Variants of an antibody Fv against a bacterial catechol 2,3-dioxygenase-like lactoylglutathione lyase family enzyme

Target enzyme: MEFTQIKETCLYVADIKASRTFYEGILNLPVISEVQGRHVFFRCGSSVLLCFLAEVTRQEQNLPPHYAHGKLHIALEVPQDQYEAVKAQLVHSGVAITHEQSWKGALKSFYFEDPDGHVLEIVPPGIWE

Starting Fv: VH: QVQLVQSGAEVKKPGSSVKVSCKASGGDFDTYIIHWVRQAPGQGLEWMGIIGISSGFAYYNQRFKGRVTITADESTSTAYMELSSLRSEDTAVYYCARPGSDYNPREGFGVWGQGTLVTVSS VL: DIVMTQTPLSLSVTPGQPASISCRSSQSLLLSNGNSLLHWYLQKPGQSPQLLIYEASNRASGVPDRFSGSGSGTDFTLKISRVEAEDVGVYYCMQNFGPPRTFGQGTKLEIK

Predicted structure:
Amino acid sequence: MEFTQIKETCLYVADIKASRTFYEGILNLPVISEVQGRHVFFRCGSSVLLCFLAEVTRQEQNLPPHYAHGKLHIALEVPQDQYEAVKAQLVHSGVAITHEQSWKGALKSFYFEDPDGHVLEIVPPGIWE
Amino acid sequence: QVQLVQSGAEVKKPGSSVKVSCKASGGDFDTYIIHWVRQAPGQGLEWMGIIGISSGFAYYNQRFKGRVTITADESTSTAYMELSSLRSEDTAVYYCARPGSDYNPREGFGVWGQGTLVTVSS
Amino acid sequence: DIVMTQTPLSLSVTPGQPASISCRSSQSLLLSNGNSLLHWYLQKPGQSPQLLIYEASNRASGVPDRFSGSGSGTDFTLKISRVEAEDVGVYYCMQNFGPPRTFGQGTKLEIK
């Protein structure tokens, strides 16, 4: 048995339209689906990012309920030769970098927040390889 | 069929401010993301920032640091761009624009407002 | 910021003749799916810009097939196979790879 990837990642948000402005408008992720009062889903490479209103999915009747509150964390990967450019582009668009971390070799990653305060990270390949 | 209609031309003195409006119609108003782009006379296009009309969240080209404010009024489906401390080099046509598709930000700007000429002169 | 450089900055073309405009970016605009986030606009005199080509090679709705785009990564070309009088204006490339979105300087097309 071999799993090839984490296909879906969920974040729970207070305002799906605020999430859409950020993930679509700034991070340039295409929208797959939006249901008013429930969710917005984004394409991220071969995987999907699922933003839900926690109280709606907590009370879900047609699928198993799921929900969370508080600060969650995800990392998005970019090619190594784009790392510094992506950082500069986000900064130049008004996104505050909250931390930059050094890792093995000369690799770095940086952190910022989405509208709900979820902790996002940009990583190059090689940190976990 | 989405349309973007902007406010009329304005003449301003240096040091004042201007607020340009952009009303969206004919699409899903709750999900509109509006970009602002300006064009000085005889010059190219310069991206100023972006706002989600429903969310009210705005992000800015840092080149305009501290002088531009982008806001929205969801009830009227209208985005606003306000530029303060005006200088003669801020004389330009100011456009609002968005992707033609509602859900793909990777498309180009398929829908543009008609432009608003702002003239800054003493 | 990603710098977009257009050449030439102006063209004068006899009607019916071809035209070619180049755009170069300071970094690759190539996505992992093979598409490049480069768009072309035409601004006719006194008008707003209008989208001609998106993602390097796709014609926007209503754009005549005499317009074509090609290229990938950092080097892109817009071609007009037979220039018509209505093609007069300024052509801009724009990268949409990430904010801030940036435009080329423009290429003015005139009829000789």

The site centred on the target helix spanning K17 to I26, the following stretch from N28 to V31, and a second helix bearing Q82, Q89, H92 and S93. Numbering is sequential along each chain shown. All structures and binding outcomes were predictions, with no experimental measurements behind them. Each mutant was made from and compared with the template, the best design so far, initially the starting Fv.

Heavy-chain R106W replaced a CDR-H3 arginine that hydrogen-bonded to the backbone of target N28 and lay against P30. Predicted affinity stood above that of the template, and the replacement was carried forward. Tryptophan kept both contacts, its indole probably offering proline a better packing surface while still donating a hydrogen bond.

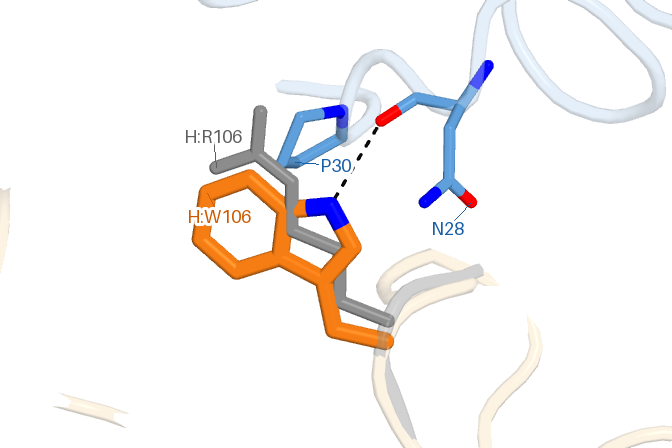
Heavy-chain R106W beside target N28 and P30, with the old side chain gray, the new one orange and target residues blue. The close-ups each come from a single predicted structure, whose polar contacts are dashed; the description keeps to bonds found in a majority of the models.

Heavy-chain G52Y changed a CDR-H2 glycine that grazed target T21. Computed affinity fell steeply, and the template was kept. The mutant could not be placed reliably, perhaps because there was no room for a ring so near the helix.

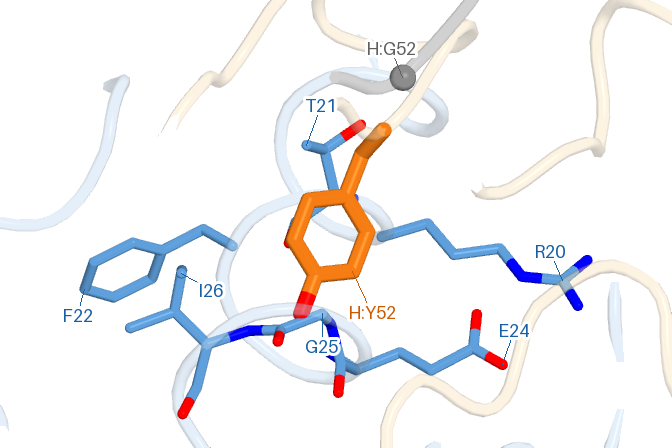
Heavy-chain G52Y laid onto the template's pose, near target R20, T21, E24 and G25.

Heavy-chain I33L exchanged a CDR-H1 isoleucine resting on target E24 for its isomer. The prediction suggested no real difference, and I33 stayed. Leucine reached target T21 as well as E24, but the two similarly sized aliphatic groups apparently served equally well.

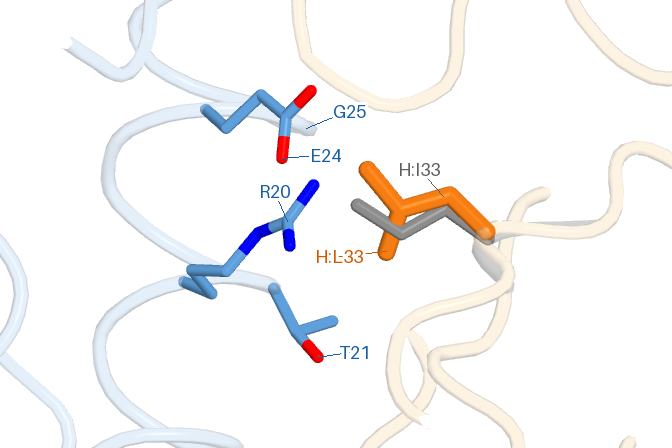
Heavy-chain I33L with target R20, T21, E24 and G25.

Heavy-chain P105H/light-chain P100T removed two prolines, the first nestled against target E24, N28, L29 and P30, the second just brushing H92. The modelled hold loosened greatly, and neither replacement was kept. No dependable pose emerged. Loss of the compact CDR-H3 ring was a plausible cause, although the two effects were not separated.

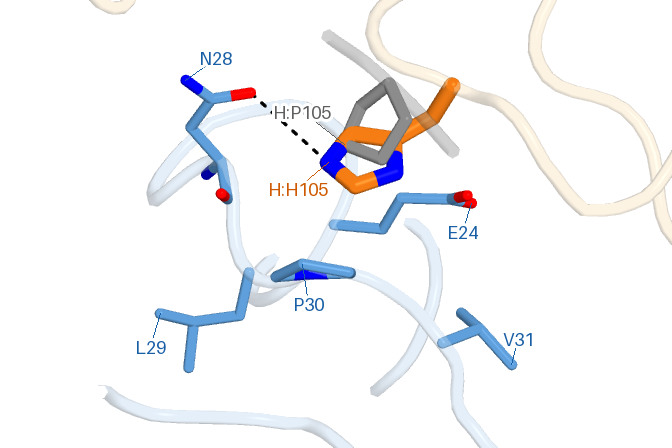
Heavy-chain P105H with target E24, N28, L29 and P30.

Light-chain P99G altered a CDR-L3 proline that sat against target Q89 and S93. The predicted grip was thereby loosened, and proline was retained. Glycine made a backbone hydrogen bond to S93 but gave up the packing. Heavy-chain P105 also lost contact with target N28 and L29, and light-chain F97 with target Q82, suggesting that a more flexible loop unsettled the wider interface.

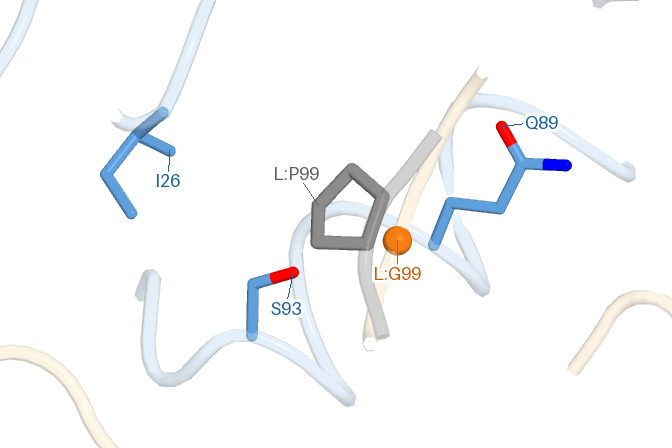
Light-chain P99G with target I26, Q89 and S93.

Heavy-chain Y59M replaced a CDR-H2 tyrosine lying across target T21, F22 and I26. The result was a large decline in computed binding, and the template stood. The mutant's placement was uncertain; a flexible thioether probably could not cover this largely nonpolar patch as the broad ring had.

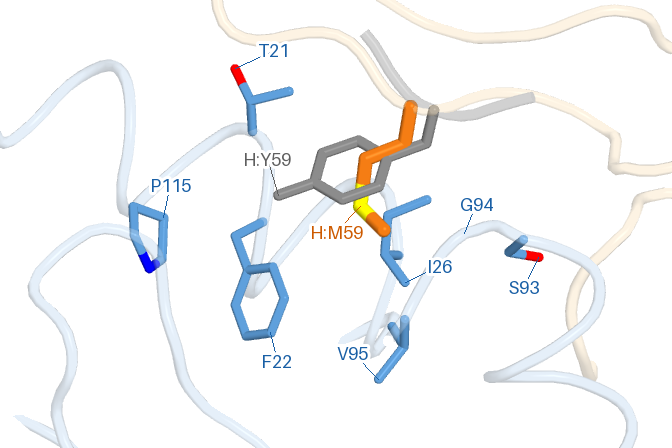
Heavy-chain Y59M with target T21, F22, I26 and V95.

Light-chain G98R changed a CDR-L3 glycine in marginal contact with target Q89. Predicted affinity stood far below that of the template, which was retained. No trustworthy complex was obtained. Arginine may have crowded the second helix, or the loop may have needed a backbone conformation that favors glycine.

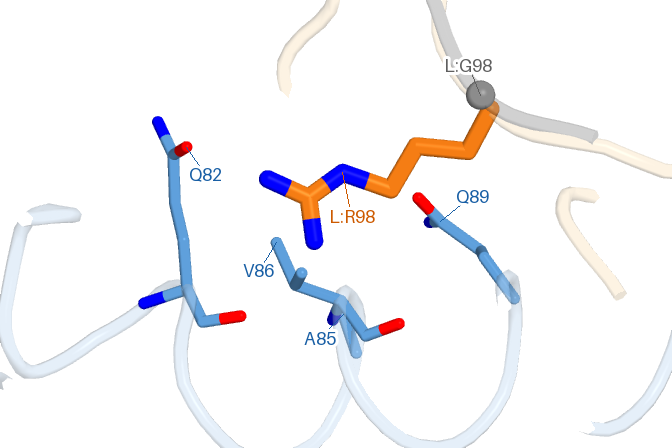
Light-chain G98R laid onto the template's pose, near target Q82, A85, V86 and Q89.

Light-chain N96D altered a CDR-L3 asparagine joined to target N28 by a backbone hydrogen bond. Expected affinity fell sharply, and N96 stayed. The binding geometry was unresolved, but since the two side chains are nearly identical in shape, the new charge or the lost amide donor was probably responsible.

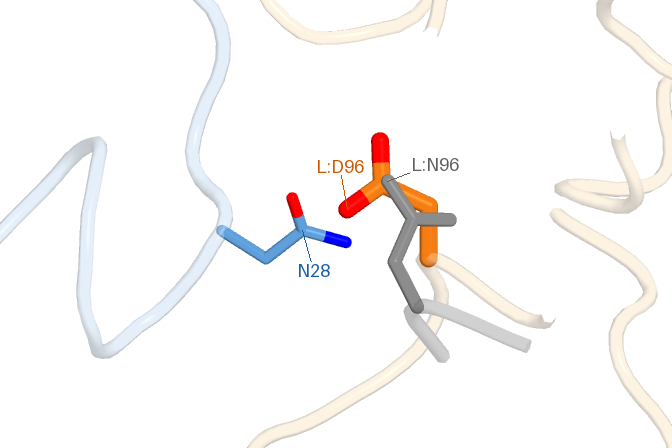
Light-chain N96D beside target N28.

Heavy-chain F57Y/Y59H changed two CDR-H2 rings, the first touching target A18 and P115, the second T21, F22 and I26. The prediction pointed to a large loss in affinity, and the pair was dropped. No reliable pose was found. The smaller, more polar histidine may have suited the nonpolar patch poorly, though the added hydroxyl at 57 could also have contributed.

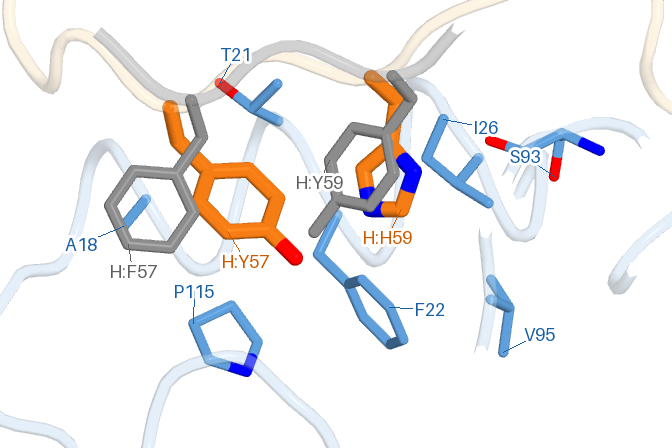
Heavy-chain F57Y/Y59H with target A18, T21, F22, I26 and P115.

Heavy-chain F57V shortened the same phenylalanine, which leaned on target A18 and P115. The modelled hold tightened, and this mutant became the template. Valine touched only A18, so the contacts did not explain the gain; a smaller side chain possibly let the loop settle more comfortably.

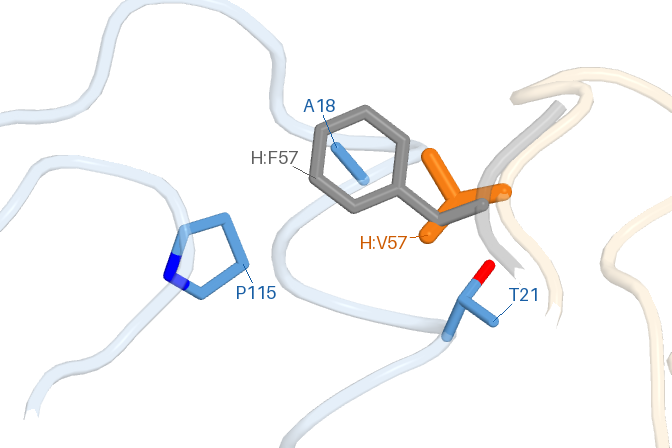
Heavy-chain F57V with target A18, T21 and P115.

Light-chain F97R replaced a CDR-L3 ring that rested against target Q82. The predicted grip was greatly loosened, and F97 was kept. Arginine nevertheless hydrogen-bonded to Q82 and made a backbone hydrogen bond to target N28, while light-chain P99 gained contact with target I26. These additions did not account for the loss, which may have reflected the cost of trading aromatic packing for a partly buried charge.

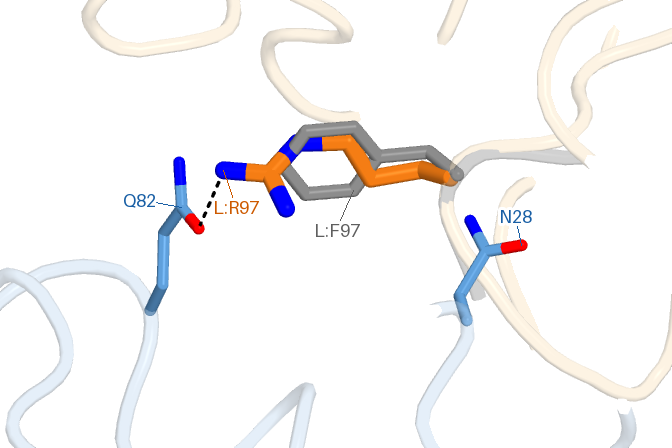
Light-chain F97R with target N28 and Q82.

Heavy-chain S55N/N104S changed a CDR-H2 serine that fitted against target K17 and A18 and hydrogen-bonded to T21, along with a CDR-H3 asparagine that skimmed E24 and P30. A steep decline in computed binding followed, leaving the template unchanged. The complex was poorly defined. Enlarging the closely fitted serine seemed the likelier cause, but neither replacement was tested alone.

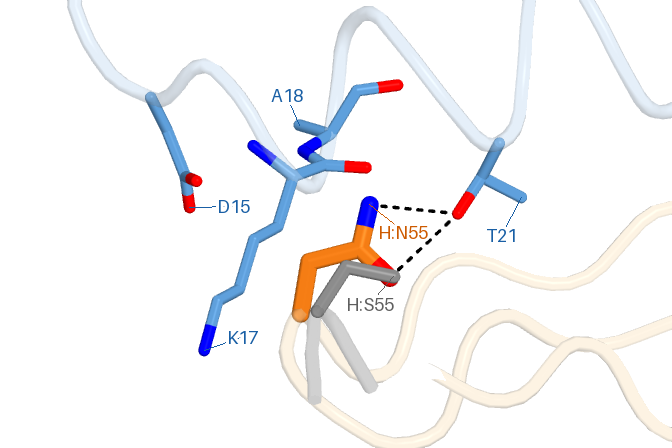
Heavy-chain S55N with target D15, K17, A18 and T21.

Heavy-chain D28T/T31S altered CDR-H1, where D28 had no persistent target contact and T31 lay against target R20. Predicted affinity stood above that of the template, and both replacements were carried forward. T28 likewise made no steady contact, S31 only grazed target K17, R20 and E34, and heavy-chain D30 lost a backbone hydrogen bond to K17. The contacts left the gain unexplained, and neither replacement could be credited individually.

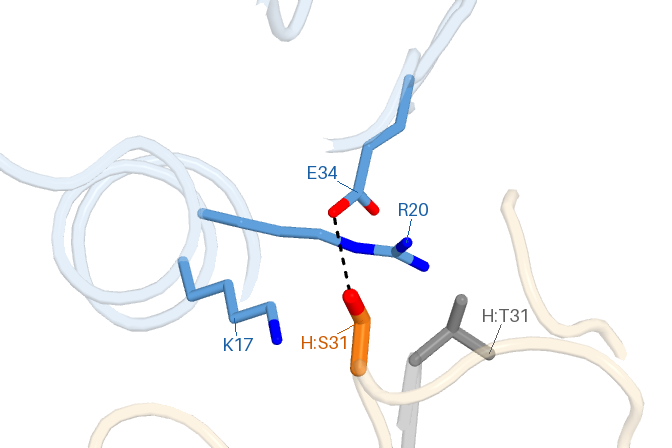
Heavy-chain T31S with target K17, R20 and E34.

Heavy-chain I33F/P105Y put aromatic rings at two positions touching target E24, with P105 also meeting N28, L29 and P30. Expected affinity fell a long way, and the pair was discarded. The Fv took no well-defined position on the target. Either ring, or both, may have overfilled the space around E24.

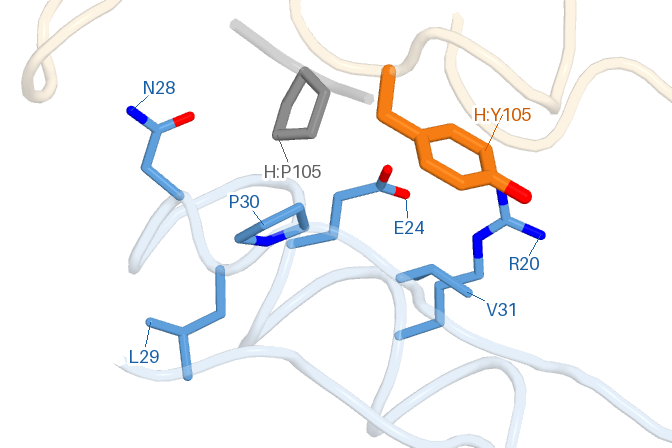
Heavy-chain P105Y with target E24, N28, L29 and P30.

Heavy-chain S55M replaced the serine that adjoined target K17 and A18 and hydrogen-bonded to T21. The calculation indicated a large loss in affinity, so S55 remained. No credible pose resulted. Methionine is longer and lacks the hydroxyl, and together with the mutant containing S55N it suggested a space suited to a small polar residue.

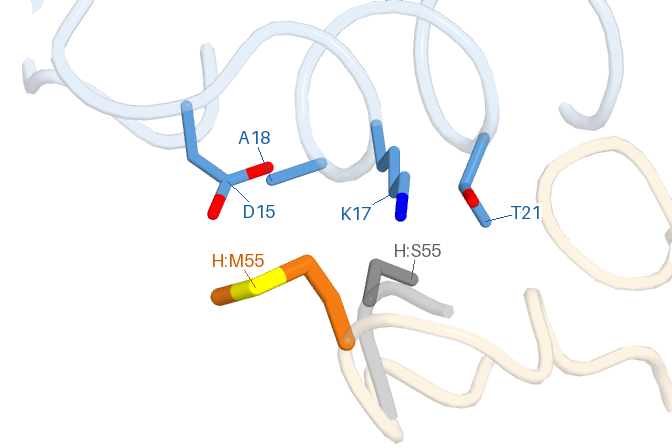
Heavy-chain S55M with target D15, K17, A18 and T21.

Heavy-chain N104L/light-chain G98N changed two residues with only glancing contacts, the first with target E24 and P30, the second with Q89. The modelled hold loosened severely, and the template was kept. New contacts could not be assigned with confidence. A need for glycine at light-chain 98 would fit both this result and G98R, although the leucine could not be ruled out.

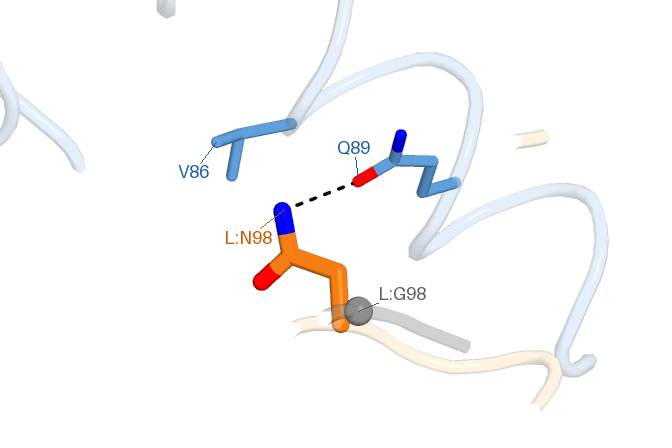
Light-chain G98N with target V86 and Q89.

The best design overall carried heavy-chain D28T/T31S/F57V/R106W. It was predicted to bind far better than the starting Fv, with an interface modelled at moderate confidence.

Final Fv: VH: QVQLVQSGAEVKKPGSSVKVSCKASGGTFDSYIIHWVRQAPGQGLEWMGIIGISSGVAYYNQRFKGRVTITADESTSTAYMELSSLRSEDTAVYYCARPGSDYNPWEGFGVWGQGTLVTVSS VL: DIVMTQTPLSLSVTPGQPASISCRSSQSLLLSNGNSLLHWYLQKPGQSPQLLIYEASNRASGVPDRFSGSGSGTDFTLKISRVEAEDVGVYYCMQNFGPPRTFGQGTKLEIK

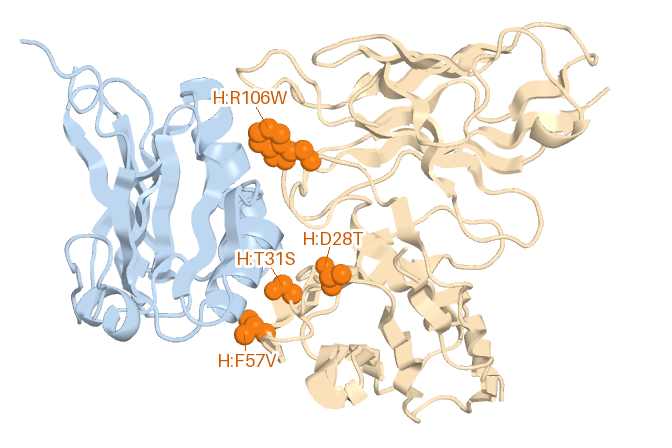
The whole final complex, with the target pale blue, the Fv pale orange and side chains that differ from the start as orange spheres.

Along the target's first helix, the predictions favored a small hydrogen-bonding serine at heavy-chain 55 for T21, tyrosine at heavy-chain 59 over F22 and I26, and a medium aliphatic residue at heavy-chain 33 against E24. At target N28 to P30, they favored proline at heavy-chain 105 and tryptophan at 106, beside the untested backbone pairing of heavy-chain Y103 with target V31. In the light chain, they preferred neutral N96 at target N28, aromatic F97 on Q82 and rigid P99 on Q89 and S93. At the margins, they favored heavy-chain V57 and the T28/S31 pair.

They disfavored replacing the glycines at heavy-chain 52 and light-chain 98 with bulky residues, adding charge at light-chain 96 to 98, and enlarging heavy-chain 55. Aromatic rings at heavy-chain 105 also fared poorly, though only paired replacements tested them. Additional contacts alone were no guide to better predicted binding.